# Nanobody Candidates Against a Putative Adenylate Kinase

Target, a putative adenylate kinase from a Thermoprotei archaeon (possibly one domain of it): MSSKNSKVNRIIITGTPGVGKTSVSKKVASILNAKYVNLAEFVKSNKLFLEYDNELNSYIIDEEKTRKTLRRLLREYSRVVVDTHILTVFDPNAVDLAIVLRLNPKILLKRLKERNYSLSKIKVNIQAEMLGVCLSEAVEIFGLDKVAEVDTTARNLEEVVREVLNAIDHPNKYRPGKVDWSQLIYDDELMKYLV

Starting nanobody, numbered sequentially along the chain: QVQLVESGGGLVQPGGSLRLSCAASRSLIRVLIYGWYRQAPGKERESVASHFVLSSPEYADSVKGRFTISRDNAKNTVYLQMNSLKPEDTAVYYCTTWDLSFEQTSWGQGTQVTVSS

Folding the sequences together gives this model.
Amino acid sequence: MSSKNSKVNRIIITGTPGVGKTSVSKKVASILNAKYVNLAEFVKSNKLFLEYDNELNSYIIDEEKTRKTLRRLLREYSRVVVDTHILTVFDPNAVDLAIVLRLNPKILLKRLKERNYSLSKIKVNIQAEMLGVCLSEAVEIFGLDKVAEVDTTARNLEEVVREVLNAIDHPNKYRPGKVDWSQLIYDDELMKYLV
Amino acid sequence: QVQLVESGGGLVQPGGSLRLSCAASRSLIRVLIYGWYRQAPGKERESVASHFVLSSPEYADSVKGRFTISRDNAKNTVYLQMNSLKPEDTAVYYCTTWDLSFEQTSWGQGTQVTVSS
């Protein structure tokens, strides 16, 4: 018995803030006729936080309550796409595939500047993408066999969505380790956010 | 949230050295800023050292050249090496981390450093 015809139904789309997770996730969910979930809105609307920090405009997430509620959600629908960069709230056994979107940090920088992020916030997101933090965390939590890596550089939305759909159908073609930004550490514009 | 536990504080004579450790309950892989703050009795808490992981560390002027921040990802530990200690370094020292997942600073409970002859 060389294969179970397992279906990829519980999907996370993740990546550094600013890489385009939300537009990709919405389109992928629409094409798959899947339930779309934005985790930040899910936490807010279901009151899955211990407190709200007005200074940071953020939540202290109740991880245990969130994990329990997500487990129930993931069982309720036949197919789910969760859009998030927060992965610690998932039961690894309840997720079939985590798709990590990668983006060239020079392009990411332009997008973060358009969002009017503070210097500190731009620095952390650029360094996160340079180090592959979202990819490393996904592999740590879900294991190599449940993680796919998709480079979005120089691709429009339709092209990225096609790559993500192909990763769902053929995850072995998208194994982690193919994207490396280490050469960009010497880029003059990025240097402002690395030193 | 990451749980942080500081250790390595204590009583030391002026001119002495201490190394503070900060054990994290989770992998530091997603921690993008780590640092140390201190608070002396009756004073406001102040930043001592901070480090954006791909940048050079930054230090308060009062500790530059004497203190060194570092981390060991294999041990999930952040360090503060404190040399040439002075009585004005007496404070409770707090470890901090900031990770991408929560976009919030986590704080330890603190360790006392007392510099006295």
């Amino acid at each position: 018995m060389s294969s179970k015809n397992s279906k990829v139904n519980r999907i996370i789309i993740t990546g550094t803030p600013g890489v385009g997770k939300t537009s990709v996730s919405k389109k992928v969910a629409s094409i798959l006729n899947a339930k779309y979930v934005n985790l930040a809105e899910f936490v807010k609307s279901n009151k899955l936080f211990l407190e709200y920090d007005n200074e940071l405009n953020s939540y202290i997430i109740d991880e245990e309550k969130t994990r329990k509620t997500l487990r129930r959600l993931l069982r309720e629908y036949s197919r789910v796409v969760v859009d998030t960069h927060i992965l610690t709230v998932f039961d690894p056994n309840a997720v079939d595939l985590a798709i990590v979107l990668r983006l060239n940090p020079k392009i990411l920088l332009k997008r973060l500047k358009e969002r009017n992020y503070s210097l500190s916030k731009i620095k952390v997101n650029i360094q996160a993408e340079m180090l592959g933090v979202c990819l490393s965390e996904a592999v740590e939590i879900f294991g190599l066999d449940k993680v796919a890596e998709v480079d979005t550089t120089a691709r429009n939305l339709e092209e990225v969505v096609r790559e993500v759909l192909n990763a769902i159908d053929h995850p072995n073609k998208y194994r982690p380790g193919k994207v490396d930004w280490s050469q960009l550490i010497y880029d003059d514009e990025l240097m402002k956010y690395l030193v | 949230q990451v749980q942080l536990v500081e250790s390595g504080g204590g009583l030391v004579q002026p001119g002495g050295s201490l190394r503070l450790s900060c054990a994290a309950s989770r992998s530091l892989i997603r921690v993008l800023i780590y640092g140390w703050y201190r608070q002396a009795p009756g004073k406001e808490r102040e930043s001592v050292a901070s480090h954006f992981v791909l940048s050079s560390p930054e230090y308060a002027d009062s500790v530059k050249g004497r203190f060194t921040i570092s981390r060991d990802n294999a041990k999930n530990t952040v360090y503060l090496q404190m040399n040439s200690l002075k009585p004005e370094d007496t404070a409770v020292y707090y470890c901090t981390t900031w990770d991408l997942s929560f976009e919030q600073t986590s704080w330890g409970q603190g360790t006392q450093v007392t510099v006295s002859s």

Structures and outcomes alike are computed, not measured: they are what a structure prediction model expects, and real binding may differ.

## Candidate 1: I33D

**Problem.** Is the I33D candidate, mutated in CDR1 of the starting design, predicted to bind the target more strongly?

**Solution.** No, it is predicted to bind more weakly. In the starting design, the first incumbent, I33 rests against the target's V124. The model finds no reliable placement for D33, so its new contacts cannot be read. A likely reason is that a charged aspartate is a poor partner for nonpolar valine. The incumbent stays.

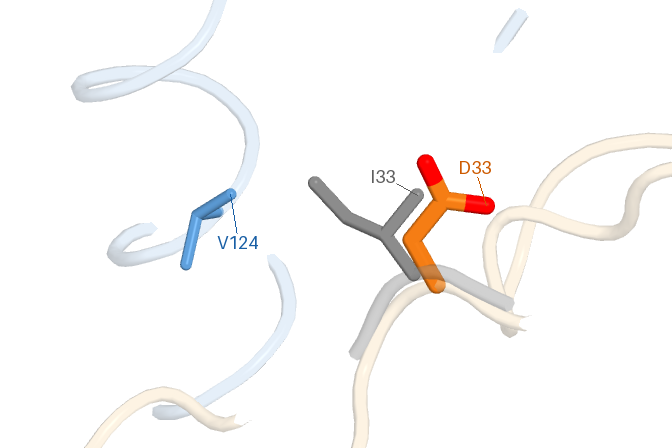
I33D in close-up, with the old side chain in gray, the new one in orange and the target's V124 in blue. Each close-up shows one of several predicted models, with close polar atoms joined by dashes; a bond that most other predictions lack is treated as absent in the text.

## Candidate 2: S101L

**Problem.** Could S101L, in CDR3, weaken the interaction with the target?

**Solution.** Yes, the prediction is much weaker binding. S101 is a small residue that touches the target's I86 and hydrogen-bonds to its E137. Leucine cannot make that hydrogen bond with its side chain, and it is bulkier, which probably explains the loss. The modelled pose is too uncertain to show what L101 does instead. The incumbent stays.

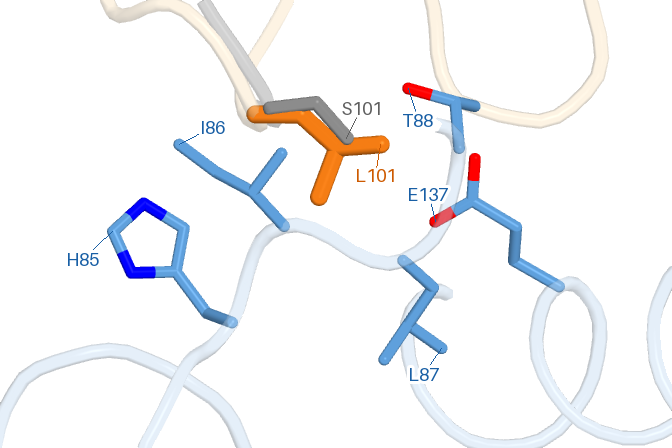
S101L in close-up, with the target's H85, I86, L87, T88 and E137.

## Candidate 3: L32W + L54V

**Problem.** Do L32W in CDR1 and L54V in CDR2 improve binding, or are they a liability?

**Solution.** Together they are a predicted liability, and a large one. L32 lies against the target's V124, Q127 and A128. L54 packs against Q127, L131 and L194, and its backbone hydrogen-bonds to Q127. Neither new residue is placed with confidence. One mutation adds bulk and the other removes it, so both may spoil the fit, but the pair cannot be separated. The incumbent stays.

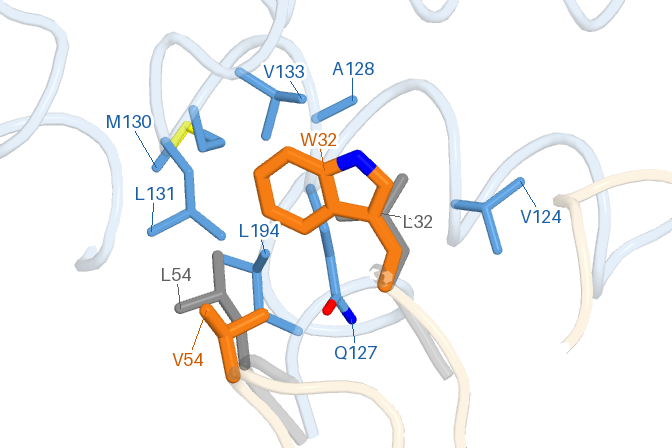
L32W and L54V laid onto the earlier design's pose, with the target's V124, Q127, A128, M130, L131, V133 and L194.

## Candidate 4: S55H

**Problem.** Is binding gained or reduced with S55H, in CDR2?

**Solution.** Reduced, and by a wide margin in the prediction. The S55 side chain hydrogen-bonds to the target's Q127 and to the backbone of L194, and it also touches V195. Histidine is polar too, but much larger, and may not fit where serine does. Its modelled position is not trustworthy enough to say more. The incumbent stays.

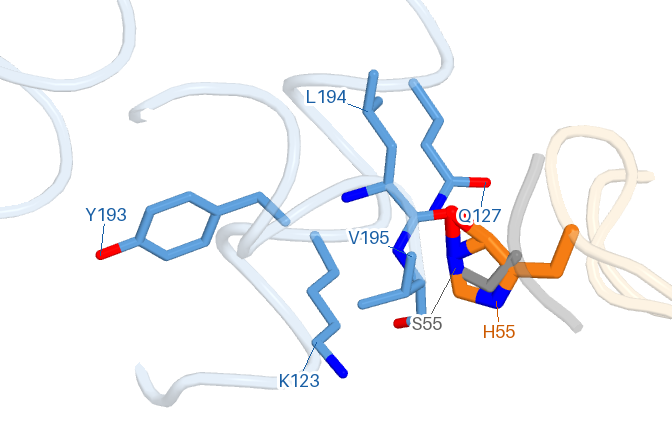
S55H in close-up, with the target's K123, Q127, Y193, L194 and V195.

## Candidate 5: V53L + S101M

**Problem.** Is the candidate with V53L in CDR2 and S101M in CDR3 predicted to bind more strongly?

**Solution.** No, it is predicted to bind far more weakly. In the incumbent, V53 hydrogen-bonds to the target's Q127 through its backbone, while S101 meets I86 and E137. The model commits to no clear pose for either replacement. Methionine, like the leucine of Candidate 2, is larger than serine and cannot replace its side chain's hydrogen bond to E137. That makes position 101 a suspect, though V53L is not cleared. The incumbent stays.

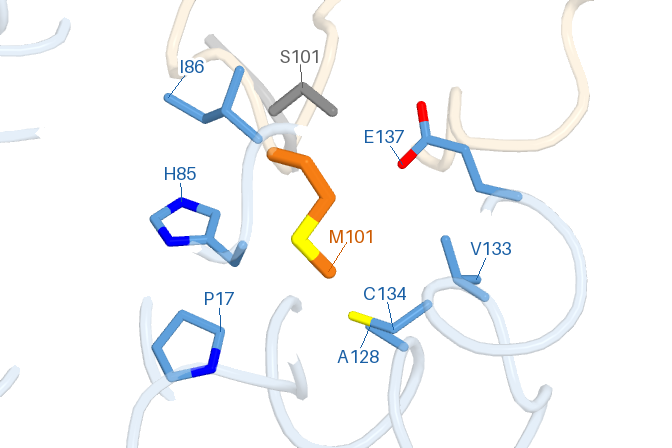
S101M in close-up, with the target's P17, H85, I86, A128, V133, C134 and E137.

## Candidate 6: S55D

**Problem.** Could S55D weaken the interaction with the target?

**Solution.** Unlikely; predicted binding stays about the same. D55 keeps the hydrogen bond to the target's Q127 and the contact with V195, exchanges the backbone of L194 for that of V195, and adds a salt bridge with K123. Elsewhere, I33 loses V124 and the V53 backbone loses its hydrogen bond to Q127. These losses may offset the new charge pairing. With no gain, the incumbent keeps S55.

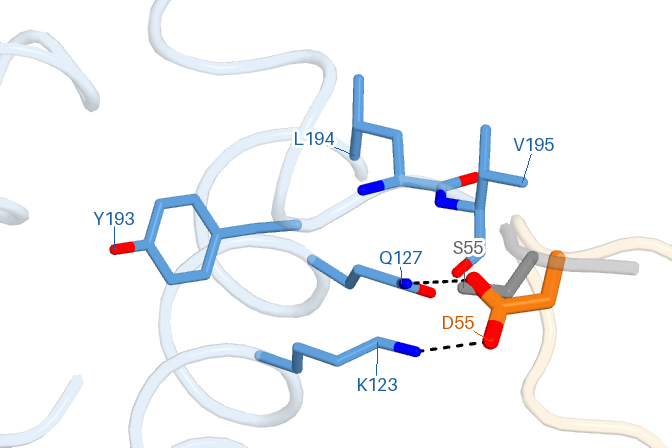
S55D in close-up, with the target's K123, Q127, Y193, L194 and V195.

## Candidate 7: R26P

**Problem.** Does R26P, at the start of CDR1, improve binding, or is it a liability?

**Solution.** It is a predicted liability, and a severe one. R26 forms a salt bridge with the target's E63. Proline has no charge to offer that glutamate, which probably accounts for at least part of the drop. No dependable pose emerges for P26. The incumbent stays.

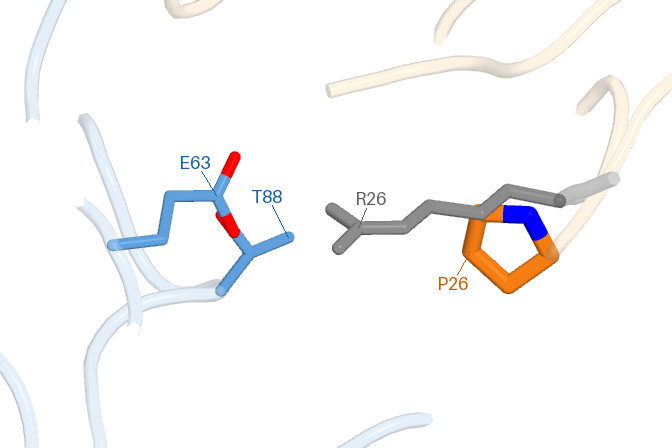
R26P in close-up, with the target's E63 and T88.

## Candidate 8: F52Y + F102Y

**Problem.** Is binding gained or reduced with F52Y in CDR2 and F102Y in CDR3?

**Solution.** Gained, according to the prediction. Y52 keeps the target's K123 and V124 but gives up S120. F102 touches only E63, whereas Y102 packs against I61 and I86 and hydrogen-bonds to E63 and T88. Tyrosine's hydroxyl adds polar reach to an aromatic ring, a plausible source of the gain at 102, but the two mutations were not tested apart. Both carry forward in the new incumbent.

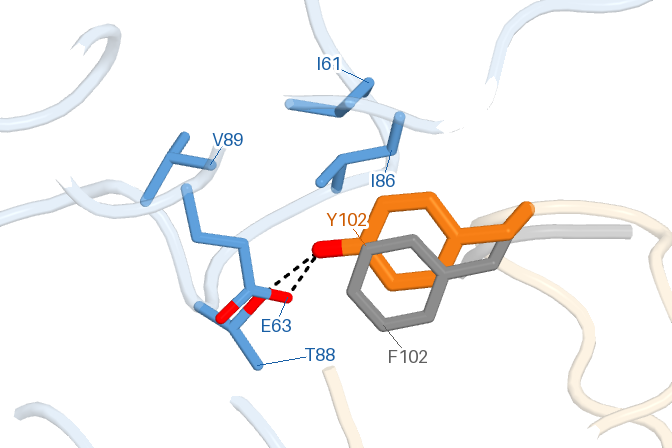
F102Y in close-up, with the target's I61, E63, I86, T88 and V89.

## Candidate 9: S27Y + L32I

**Problem.** Is the candidate with S27Y and L32I, both in CDR1, predicted to bind more strongly?

**Solution.** No, it is predicted to bind more weakly. S27 hydrogen-bonds to the target's E140; Y27 only packs against it. I32 keeps L32's contacts with V124 and A128, and S101 regains a hydrogen bond to E137. The lost bond at E140 may matter, but a subtler misfit of isoleucine is also possible. The incumbent stays.

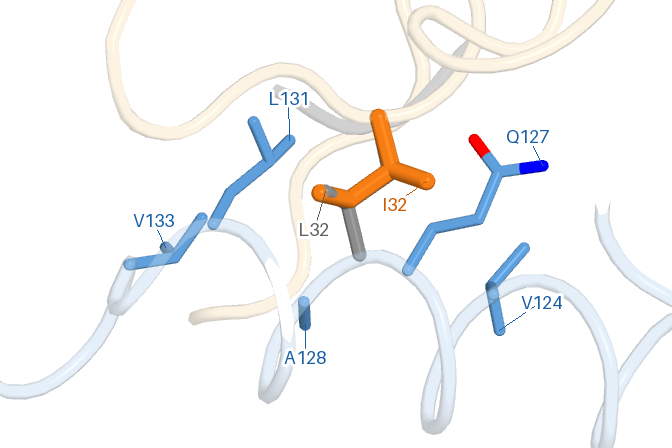
L32I in close-up, with the target's V124, Q127, A128, L131 and V133.

## Candidate 10: Y52Q + V53I

**Problem.** Could Y52Q and V53I, neighbors in CDR2, weaken the interaction?

**Solution.** Yes, they are predicted to weaken it. Y52 packs against the target's K123 and V124; Q52 moves to Q127. I53 still touches L131 but loses the backbone hydrogen bond to Q127. Nearby, L54 loses L194 and L100 loses P17. Glutamine has no aromatic ring to cover K123 and V124, which may contribute, though the shares of the two mutations are unknown. The incumbent stays.

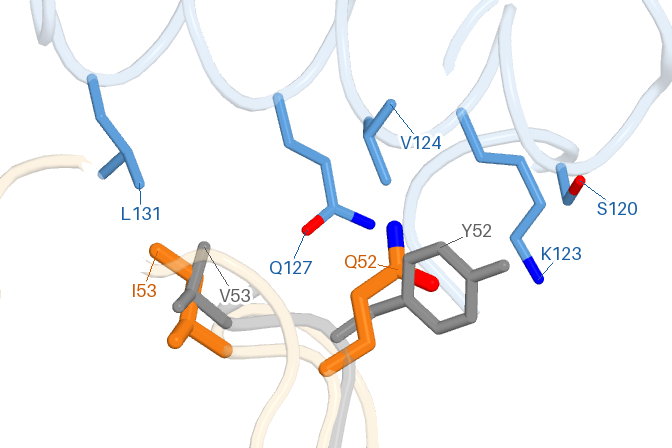
Y52Q and V53I in close-up, with the target's S120, K123, V124, Q127 and L131.

## Candidate 11: L100R + Y102F

**Problem.** Do L100R and Y102F, both in CDR3, improve binding, or are they a liability?

**Solution.** They are a predicted liability, and a large one. L100 packs against the target's P17, and its backbone hydrogen-bonds to H85. R100 loses that bond and has only glancing contact with P17, V133 and C134. F102 keeps I61 and I86 but loses the hydrogen bonds to E63 and T88. A charged arginine among largely nonpolar neighbors is a likely problem, but the pair is not resolved. The incumbent stays.

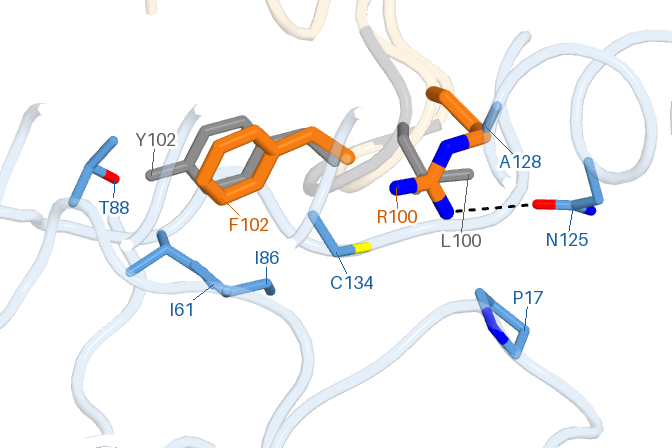
L100R and Y102F in close-up, with the target's P17, I61, I86, T88, N125, A128 and C134.

## Candidate 12: R30S

**Problem.** Is binding gained or reduced with R30S, in CDR1?

**Solution.** Gained, in the model's estimate. R30 forms a salt bridge with the target's E137; S30 replaces it with a hydrogen bond to the same residue. L32 also picks up V133. Losing a salt bridge would not normally suggest improvement, and the contacts do not fully explain this one. S30 joins Y52 and Y102 in the new incumbent.

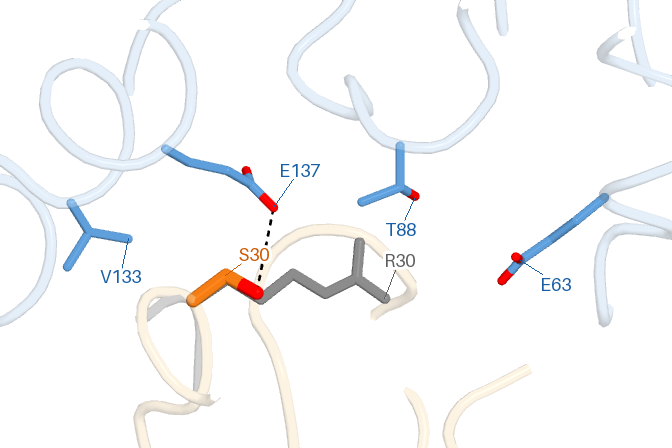
R30S in close-up, with the target's E63, T88, V133 and E137.

## Candidate 13: L32V

**Problem.** Is the L32V candidate, mutated in CDR1, predicted to bind more strongly?

**Solution.** No, it is predicted to bind more weakly. L32 now reaches the target's V124, Q127, A128 and V133, while V32 keeps only V124. Valine is nonpolar too, but smaller, so it probably covers less of the surface. The incumbent stays.

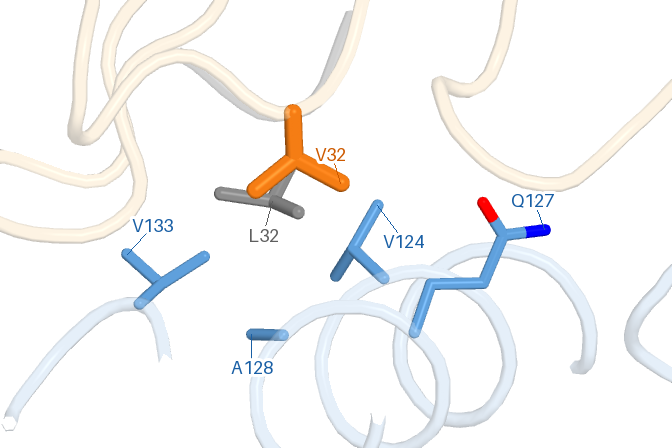
L32V in close-up, with the target's V124, Q127, A128 and V133.

## Candidate 14: Y52L + L100W

**Problem.** Could Y52L in CDR2 and L100W in CDR3 weaken the interaction?

**Solution.** Unlikely; they are predicted to strengthen it. L52 keeps the target's K123 and exchanges V124 for Q127. W100 loses the backbone hydrogen bond to H85 but packs against T16, P17, H85, V124, A128, V133 and C134, and hydrogen-bonds to N125. Tryptophan's large aromatic surface is a plausible source of the gain, though Y52L was not tested alone. Both mutations carry forward, alongside S30 and Y102.

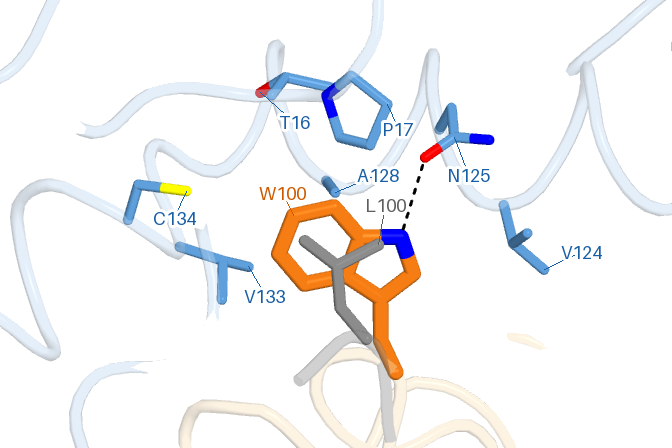
L100W in close-up, with the target's T16, P17, V124, N125, A128, V133 and C134.

## Candidate 15: I29R + L32R

**Problem.** Do I29R and L32R, both in CDR1, improve binding, or are they a liability?

**Solution.** They are a predicted liability, again a large one. I29 packs against the target's S136, E137 and E140, and L32 against V124 and A128. The model cannot settle either arginine. Charge beside V124 and A128 is probably unfavorable; R29 would have acidic neighbors, so its share is less clear. The incumbent stays.

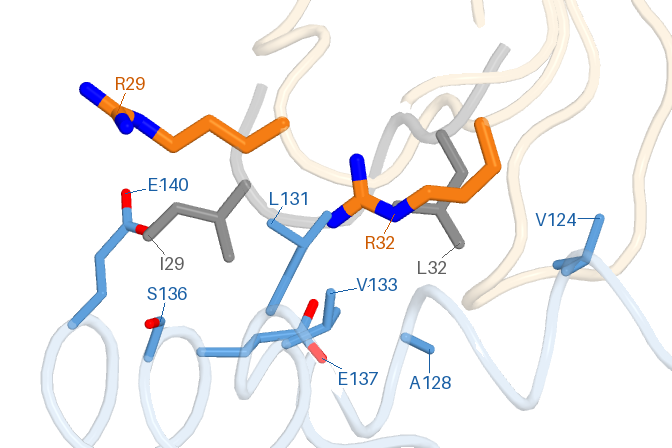
L32R and I29R in close-up, with the target's V124, A128, L131, V133, S136, E137 and E140.

## Candidate 16: Y102F

**Problem.** Is binding gained or reduced with Y102F, in CDR3?

**Solution.** Neither; it is predicted to be about unchanged. F102 loses the hydrogen bonds to the target's E63 and T88 and the packing against T88 and V89, but keeps I61, E63 and I86. The aromatic ring probably matters more here than the hydroxyl. With no gain, the incumbent keeps Y102.

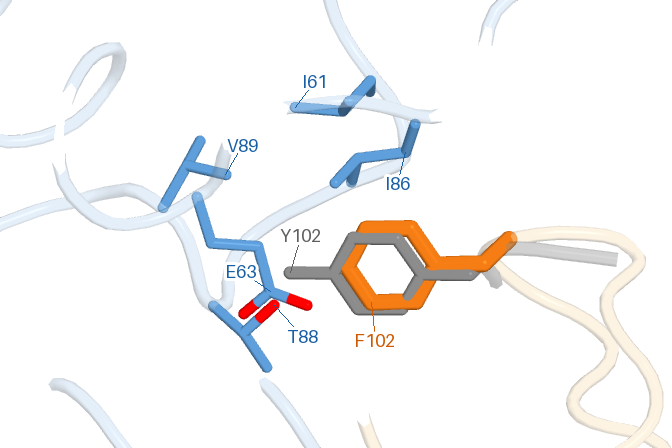
Y102F in close-up, with the target's I61, E63, I86, T88 and V89.

## Candidate 17: I29Y + L54I

**Problem.** Is the candidate with I29Y in CDR1 and L54I in CDR2 predicted to bind more strongly?

**Solution.** No, it is predicted to bind more weakly. Y29 loses the target's E137, and nearby S27 loses its hydrogen bond to E140. I54 keeps all of L54's contacts and adds I185. The visible losses lie around position 29, which hints at I29Y without proving it. The incumbent stays.

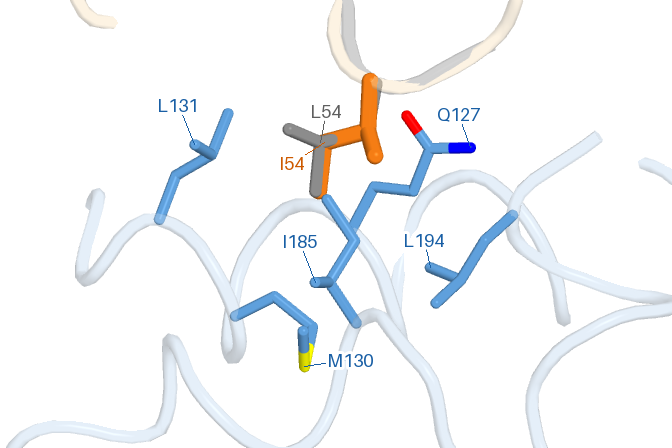
L54I in close-up, with the target's Q127, M130, L131, I185 and L194.

## The Best Design

The best design is Candidate 14, predicted to bind far better than the start. It carries R30S + F52L + L100W + F102Y.

Final sequence: QVQLVESGGGLVQPGGSLRLSCAASRSLISVLIYGWYRQAPGKERESVASHLVLSSPEYADSVKGRFTISRDNAKNTVYLQMNSLKPEDTAVYYCTTWDWSYEQTSWGQGTQVTVSS

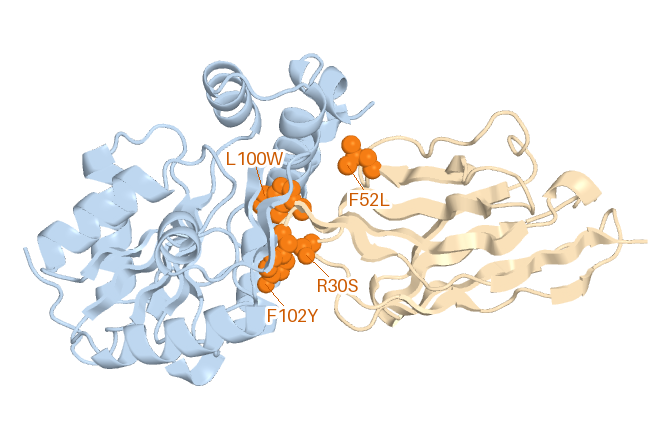
The whole final complex, with the target in pale blue, the binder in pale orange and the side chains that differ from the start as orange spheres.

## What This Target Wants

The predictions favor a nonpolar center with polar contacts around it. At binder position 32, leucine suits the target's V124 and A128: valine alone is worse, and isoleucine, tryptophan and arginine all appear in losing pairs. I33 should not become aspartate. Isoleucine at 29 and leucine at 54 are the safest choices, though their alternatives were tested only in pairs.

Position 100 appears to favor a large aromatic residue that can spread across P17, V124, A128, V133 and C134. Tryptophan came with a winning pair and arginine with a losing one. Position 102 favors an aromatic ring, with tyrosine and phenylalanine nearly equal in the final setting. Position 52 is less settled: tyrosine and then leucine arrived in winning pairs, glutamine in a losing one.

Around this center, R26 should keep its positive charge for E63. Serine suits position 30, facing E137, better than arginine does. Position 101 should stay small and polar, since leucine is much worse. Position 55 accepts serine or aspartate near Q127, but not histidine. S27 and V53 are best left alone, with the caution that their replacements never appeared singly.

Above all, the predictions advise against placing charge against the nonpolar center, or bulk where a small serine already fits.